# Editing a nanobody against a Methanoregula DUF86 protein

The surface our nanobody covers is mostly helical, with aromatic and aliphatic side chains lying among asparagines and charged residues. It belongs to a DUF86 domain-containing protein from Methanoregula.

Here is the target: MHRTTLQFLDDILESIANIEEDTSGITFEDFSKDRRRRDAVIRNFQVIGEAIKNLPMDLKERYPGTDWKKIAGFRDVLTHVYFGIKYSILWDNATNNLPDLKRAIAKILKEETRRERSPAK

And here is the starting nanobody: EVQLVESGGGVVQPGRSLRLSCAASGFTISSYSMHWVRQAPGKGLEWIGNINSKGTIYYNPSLKSLVTISRDDSTNTLYLQMNSLRAEDTAIYYCARVDSFFYYEIYWGKGTLVTVSS

Modelled complex:
């Protein structure tokens, strides 16, 4: 169970890296015109959301500085959003908010790895 | 209470310029992504552009040369400058606040009508 949790945290980091690759070195105009790239970024946000849904509640309670529910639901919100605004929201979260999430998840992964090695604490 | 009040609409002649204002209250405008959206009669919503919480501005590529978005943090006001107006720019113009963090709740203003009379 704890190793499965560490795997989900690592899956989140891998999906973030995929989004970074798909948004690096291009402009919003390039992004907004590239359906394949947009679809790939959306798919990786879905992977992030599914991985978060599989994280234990007690882990999420240990790290309340991360808004797990908002992040997990982001892909589903995008399916109901007005089409024209969707891509600016997608781009803004991928370029502005994802670096903070990456740092938070990396720290959580390290801390949870240490907890596995030192279960008395 | 979050409020967005657009103003500056009206009847204008083709070829003229117009600046719309969106006065915000109940929140600090620079902490959110602020958007302009319009809806022509009988048409769907068309996104114009936004300014995000870091001050970066993005435009709808099809409108980029016609509009300018700006923000005055001291008056908590969002602006839309529109140039070389044409009949197809006739629409209700809305400002909207979008949460800047993985959340997609939109708070809409009441809208202001711009009529470009040919």
């Amino acid at each position: 169970m704890h190793r499965t949790t560490l795997q989900f945290l690592d899956d989140i980091l891998e999906s973030i890296a995929n989004i970074e690759e798909d948004t690096s070195g291009i402009t919003f105009e390039d992004f907004s015109k590239d359906r394949r790239r947009r679809d790939a970024v959306i798919r990786n946000f879905q992977v992030i959301g599914e991985a978060i849904k599989n994280l234990p509640m007690d882990l999420k309670e240990r790290y309340p500085g991360t808004d797990w529910k908002k992040i997990a639901g982001f892909r589903d919100v995008l399916t109901h959003v007005y089409f024209g605004i969707k891509y600016s929201i997608l781009w803004d979260n991928a370029t502005n908010n994802l670096p903070d999430l990456k740092r938070a998840i990396a720290k959580i992964l390290k801390e949870e790895t240490r907890r596995e090695r030192s279960p008395a604490k | 209470e979050v409020q967005l009040v657009e103003s500056g609409g009206g009847v204008v002649q083709p070829g003229r310029s117009l600046r719309l204002s969106c006065a915000a209250s109940g929140f600090t405008i620079s902490s959110y992504s602020m958007h302009w959206v319009r809806q022509a009669p009988g048409k769907g919503l068309e996104w114009i552009g936004n300014i995000n919480s870091k001050g970066t501005i993005y435009y709808n590529p099809s409108l980029k040369s016609l509009v300018t978005i700006s923000r005055d943090d001291s008056t908590n006001t969002l602006y839309l400058q529109m140039n070389s107006l044409r009949a197809e720019d006739t629409a209700i113009y809305y400002c909207a606040r979008v949460d800047s963090f993985f959340y997609y709740e939109i708070y809409w203003g009441k809208g202001t009508l711009v009529t470009v009379s040919s």

All the structures and effects we discuss come from computation, not experiment. Numbering runs sequentially along each chain, without an antibody scheme.

At the start, the binder's CDR3 sets Phe102 among target Phe45, Ile71 and Phe74. CDR2 meets target Trp91, Asp92 and Asn96, while the framework covers target Ile85. We compare each mutant with the best design so far, the parent.

## His35Ile + Lys54Ser + Phe102Pro

We begin with His35Ile + Lys54Ser + Phe102Pro, which ranks far worse. Binder position 35 keeps its contact, but Ser54 loses target Asn96 and the pose shifts. Proline, lacking an aromatic ring and a backbone NH, gives up target Phe45, Ile71 and the hydrogen bond to Asn93. It is a plausible culprit, though not isolated here.

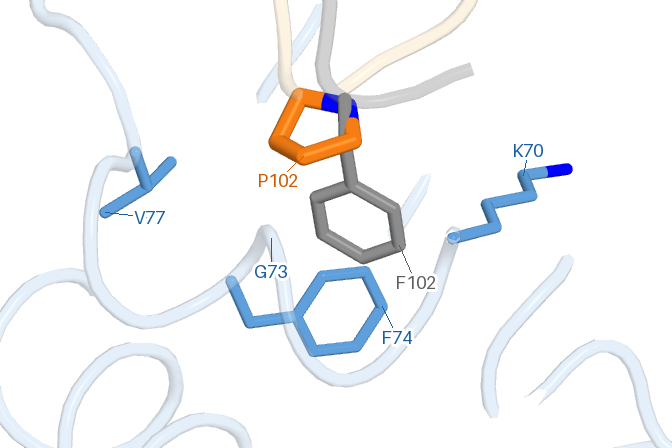
Phe102Pro near target Lys70, Gly73, Phe74 and Val77, with the old binder laid onto the new pose, the old side chain gray, the new orange and target residues blue. Throughout, dashed lines are the polar contacts of just the one model drawn; a bond that most other predictions lack is treated as absent in the text.

## Lys54Tyr

Lys54Tyr is predicted to be beneficial. Both side chains at this CDR2 position lie against target Asn96, but a flat ring may cover that amide better than flexible lysine. Elsewhere, binder Trp108 gains target Ile85, while binder Asp99 loses its salt bridge to target Lys70. This mutant becomes the parent.

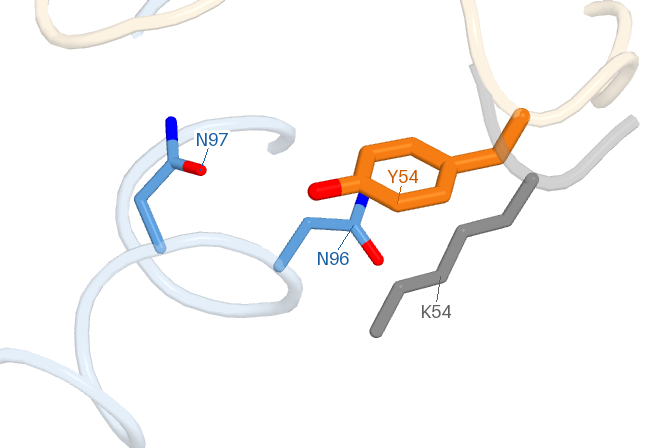
Lys54Tyr beside target Asn96 and Asn97.

## Asn52Tyr

With Asn52Tyr, the modelled interaction gets much weaker. The CDR2 asparagine hydrogen-bonds to target Asp92. Tyrosine still touches that aspartate but bonds to the backbone of target Ser88 instead, suggesting that a compact partner for the carboxylate matters.

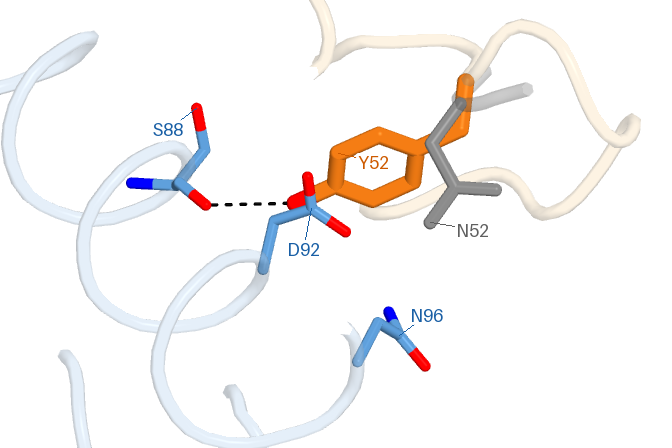
Asn52Tyr with target Ser88, Asp92 and Asn96.

## Tyr54Lys + Phe101Tyr + Tyr103Pro

Computed binding drops sharply for Tyr54Lys + Phe101Tyr + Tyr103Pro. The lysine bonds to the backbone of target Asn96 but undoes a helpful edit. In CDR3, Tyr101 loses target Ile71 and Asn97, Pro103 loses target Val77, and Phe102 between them loses its bond to target Asn93. The loop may be poorly seated.

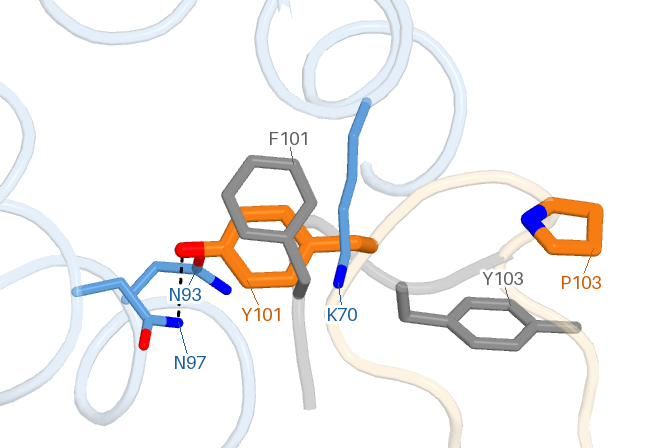
Phe101Tyr + Tyr103Pro near target Lys70, Asn93 and Asn97, with the old binder overlaid on the new pose.

## Ile106Pro

Ile106Pro is expected to give a weaker binder. At the end of CDR3, a glancing contact with target Ile85 becomes an equally faint one with target His80. That explains little, though proline may constrain the loop unfavorably.

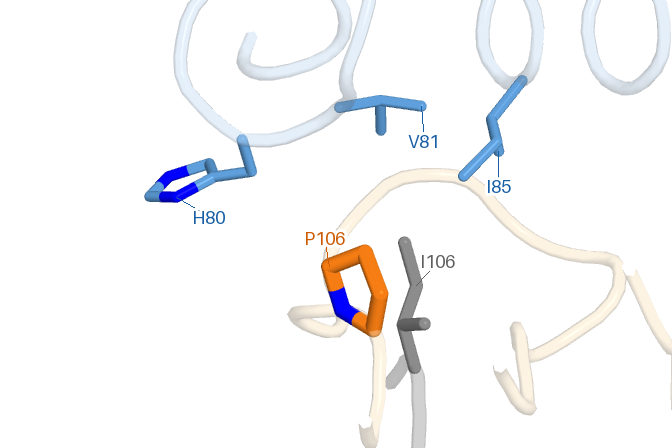
Ile106Pro with target His80, Val81 and Ile85.

## His35Gln + Tyr58Trp + Asp99Trp

Next, His35Gln + Tyr58Trp + Asp99Trp ranks worse. Contacts at binder positions 35 and 99 hardly change. In CDR2, Trp58 spreads onto target Ser88 and Asp92, trading a hydrogen bond with Trp91 for one with Ser88. Binder Phe101, meanwhile, loses target Lys70 and Ile71. Wider coverage in one place need not improve the whole.

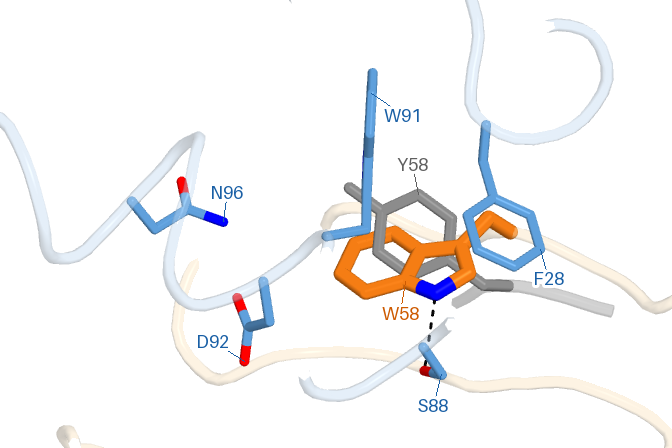
Tyr58Trp among target Phe28, Ser88, Trp91 and Asp92.

## Thr56Asn + Tyr103Thr + Tyr104Ile

For Thr56Asn + Tyr103Thr + Tyr104Ile, computed binding goes up. In CDR2, Asn56 hydrogen-bonds to target Asn96, where threonine had no lasting contact. In CDR3, Thr103 only grazes the surface, but Ile104 reaches beyond target Val77 to Val81, Lys86 and Ile89. A branched hydrocarbon plausibly suits this largely aliphatic patch. We cannot divide the credit, and all three edits carry forward.

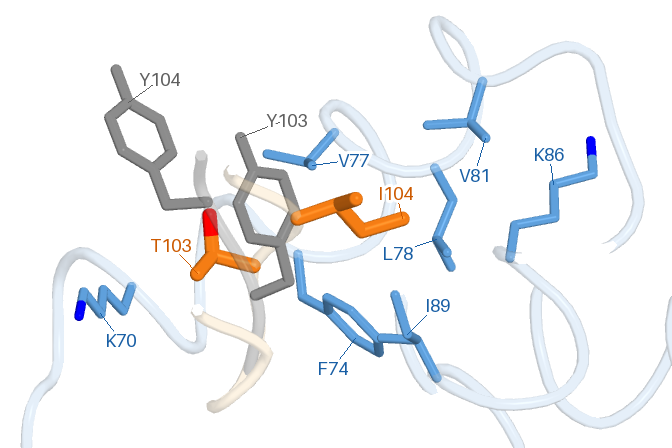
Tyr103Thr + Tyr104Ile with target Lys70, Val77, Val81, Lys86 and Ile89.

## Asp99Ile

The modelled interaction gets stronger with Asp99Ile. Neither residue at this CDR3 position touches the target consistently, so the contacts offer no explanation. Perhaps shedding a charge that has lost its target partner helps. Ile99 joins the parent.

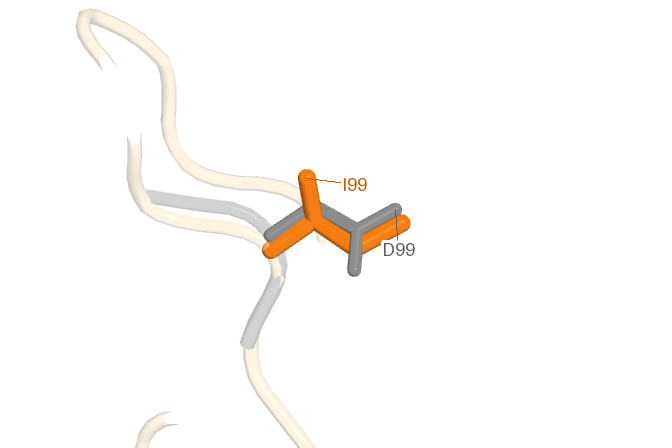
Asp99Ile, with no target residue near enough to draw.

## Tyr54Phe + Phe102Tyr + Ile104Val

Tyr54Phe + Phe102Tyr + Ile104Val is predicted to be deleterious. Without its hydroxyl, binder position 54 loses the parent's hydrogen bond to target Asn97, and the shorter Val104 loses target Lys86. Binder Tyr102 gains a bond to the backbone of target Asn97 but leaves target Leu98. Any of these conservative edits could contribute.

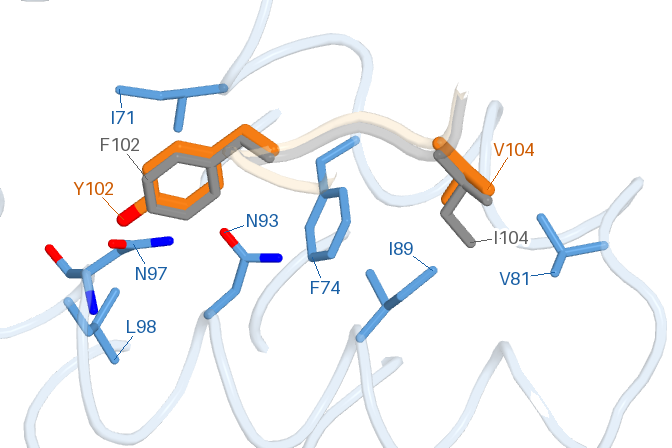
Phe102Tyr + Ile104Val with target Phe74, Val81, Ile89, Asn97 and Leu98.

## Phe102Pro

On its own, Phe102Pro ranks far worse. The parent's ring nestles among target Phe45, Ile71, Phe74 and Leu98, with its backbone bonded to target Asn93. Proline surrenders all of this and merely brushes target Lys70, Gly73 and Val77. That supports our suspicion that Phe102 is an anchor.

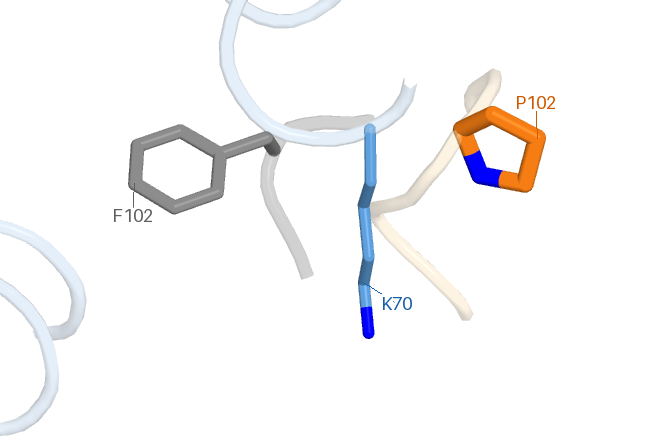
Phe102Pro near target Lys70, with the old binder overlaid on the new pose.

## Phe102Ile

Phe102Ile is expected to make a much weaker binder. The mutant cannot be placed reliably on the target, so we cannot interpret its contacts. We can tentatively infer that hydrophobicity alone does not replace the ring's size and shape.

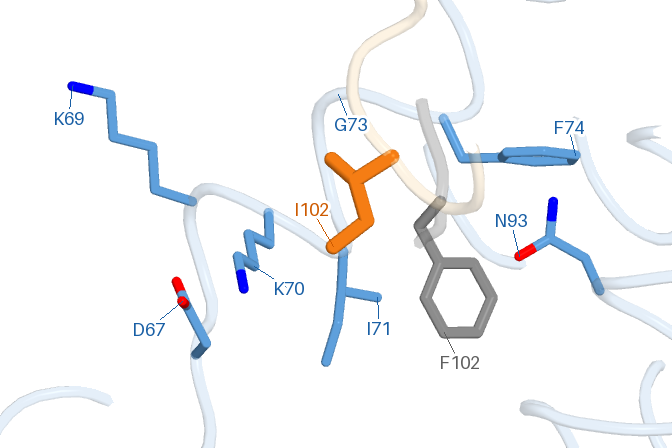
Phe102Ile with target Lys70, Ile71, Phe74 and Asn93.

## Asn50Leu + Val98Trp + Ile104Leu

With Asn50Leu + Val98Trp + Ile104Leu, computed binding falls steeply. Binder Leu50 puts hydrocarbon against charged target Asp92, and binder Trp98 presses on target Ile85 and Ile89, which valine only skimmed. The pose shifts, and Leu104 leaves the aliphatic patch for target Lys70 and Gly73. Added bulk may be displacing the binder.

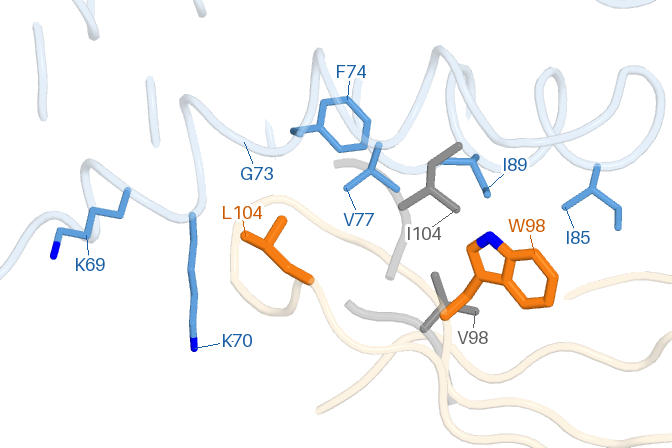
Val98Trp + Ile104Leu near target Lys70, Gly73, Ile85 and Ile89, with the old binder overlaid on the new pose.

## Tyr58Thr

Tyr58Thr weakens the modelled interaction. The CDR2 tyrosine spans target Phe28 and Trp91, whereas threonine reaches only Phe28. Binder Tyr54 also loses its bond to target Asn97. Threonine seems too short to bridge the aromatic pair.

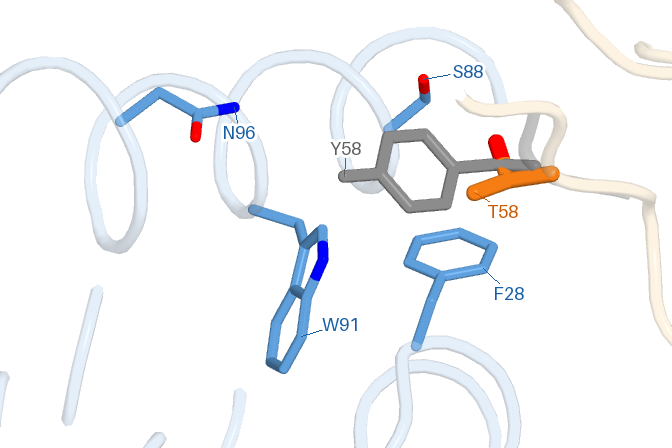
Tyr58Thr beside target Phe28, Ser88 and Trp91.

## Phe102Tyr

Taken alone, Phe102Tyr is predicted to be strongly deleterious. The backbone bond to target Asn93 survives, but the residue loses target Phe45, Lys70 and Leu98 while gaining target Leu101. This hydrophobic pocket probably accommodates a hydroxyl poorly. The earlier mutant containing Tyr102 suffers less, perhaps because tyrosine finds an extra hydrogen bond there.

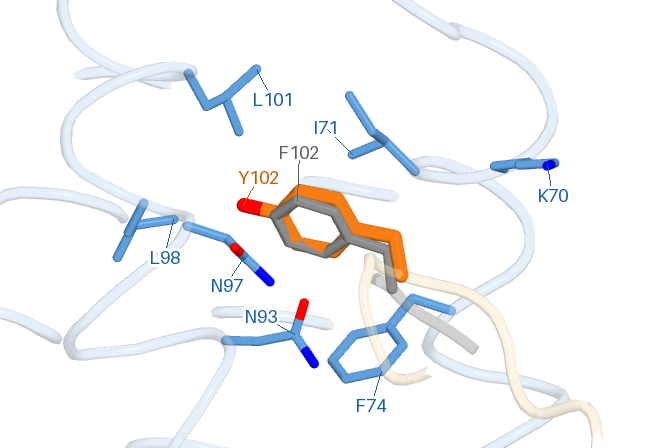
Phe102Tyr among target Ile71, Phe74, Asn93, Leu98 and Leu101.

## Tyr54Lys + Phe101Tyr + Thr103Phe

Tyr54Lys + Phe101Tyr + Thr103Phe ranks far below the parent. Binder Tyr101 keeps target Asn97 and Phe103 adds target Val77, but Lys54 scarcely reaches target Asn96 and lacks tyrosine's bond to Asn97. Losing Tyr54 likely contributes, given its earlier benefit as a single edit.

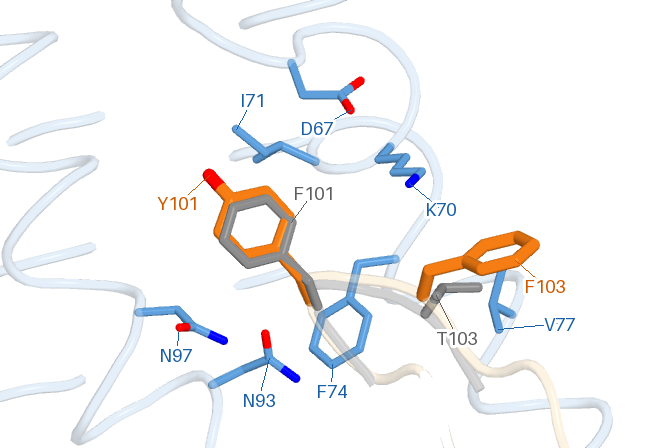
Phe101Tyr + Thr103Phe with target Lys70, Val77 and Asn97.

## Tyr58Asp

Computed binding goes down with Tyr58Asp. Like threonine, aspartate keeps target Phe28 and loses Trp91. It also brings a charge to an aromatic surface, though the shared loss of reach is the simpler inference.

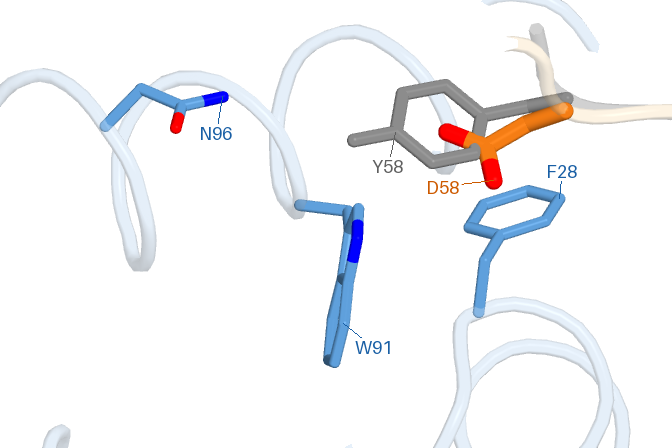
Tyr58Asp near target Phe28, Trp91 and Asn96.

## Lys54Tyr + Thr56Asn + Asp99Ile + Tyr103Thr + Tyr104Ile

Together, these retained edits give our best design. It ranks far better than the start, and its interface is predicted with confidence.

Its sequence is: EVQLVESGGGVVQPGRSLRLSCAASGFTISSYSMHWVRQAPGKGLEWIGNINSYGNIYYNPSLKSLVTISRDDSTNTLYLQMNSLRAEDTAIYYCARVISFFTIEIYWGKGTLVTVSS

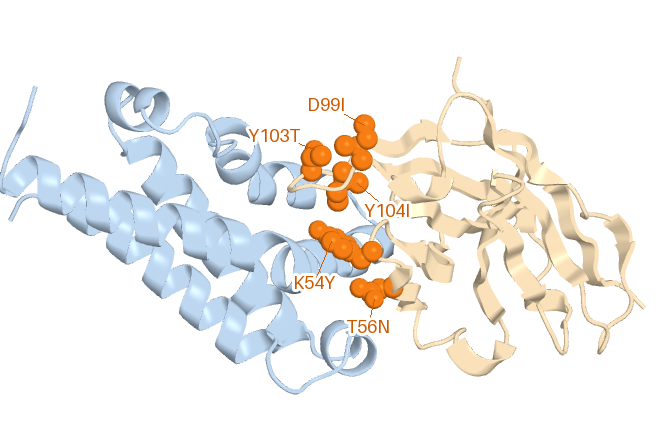
The whole final complex, with the target pale blue, the binder pale orange and side chains that differ from the start as orange spheres.

So what does this target want? In CDR3, the predictions favor phenylalanine at 102, filling the hydrophobic pocket with its backbone bonded to target Asn93. In CDR2, they favor compact, polar Asn52 against target Asp92, Tyr54 against target Asn96 and Asn97, and Tyr58 across target Phe28 and Trp91.

They also prefer isoleucine to aspartate at binder position 99, for uncertain reasons. Binder Ile104 on the aliphatic patch is favored together with Asn56 and Thr103, although none is tested alone. The framework contributes Trp47 around target Ile85 and a salt bridge from Lys64 to target Glu29, both untested by edits.

The predictions disfavor proline at binder positions 102 and 106, isoleucine or tyrosine at 102, tyrosine at 52, and short side chains at 58. More tentatively, they warn against added bulk around binder positions 50 and 98.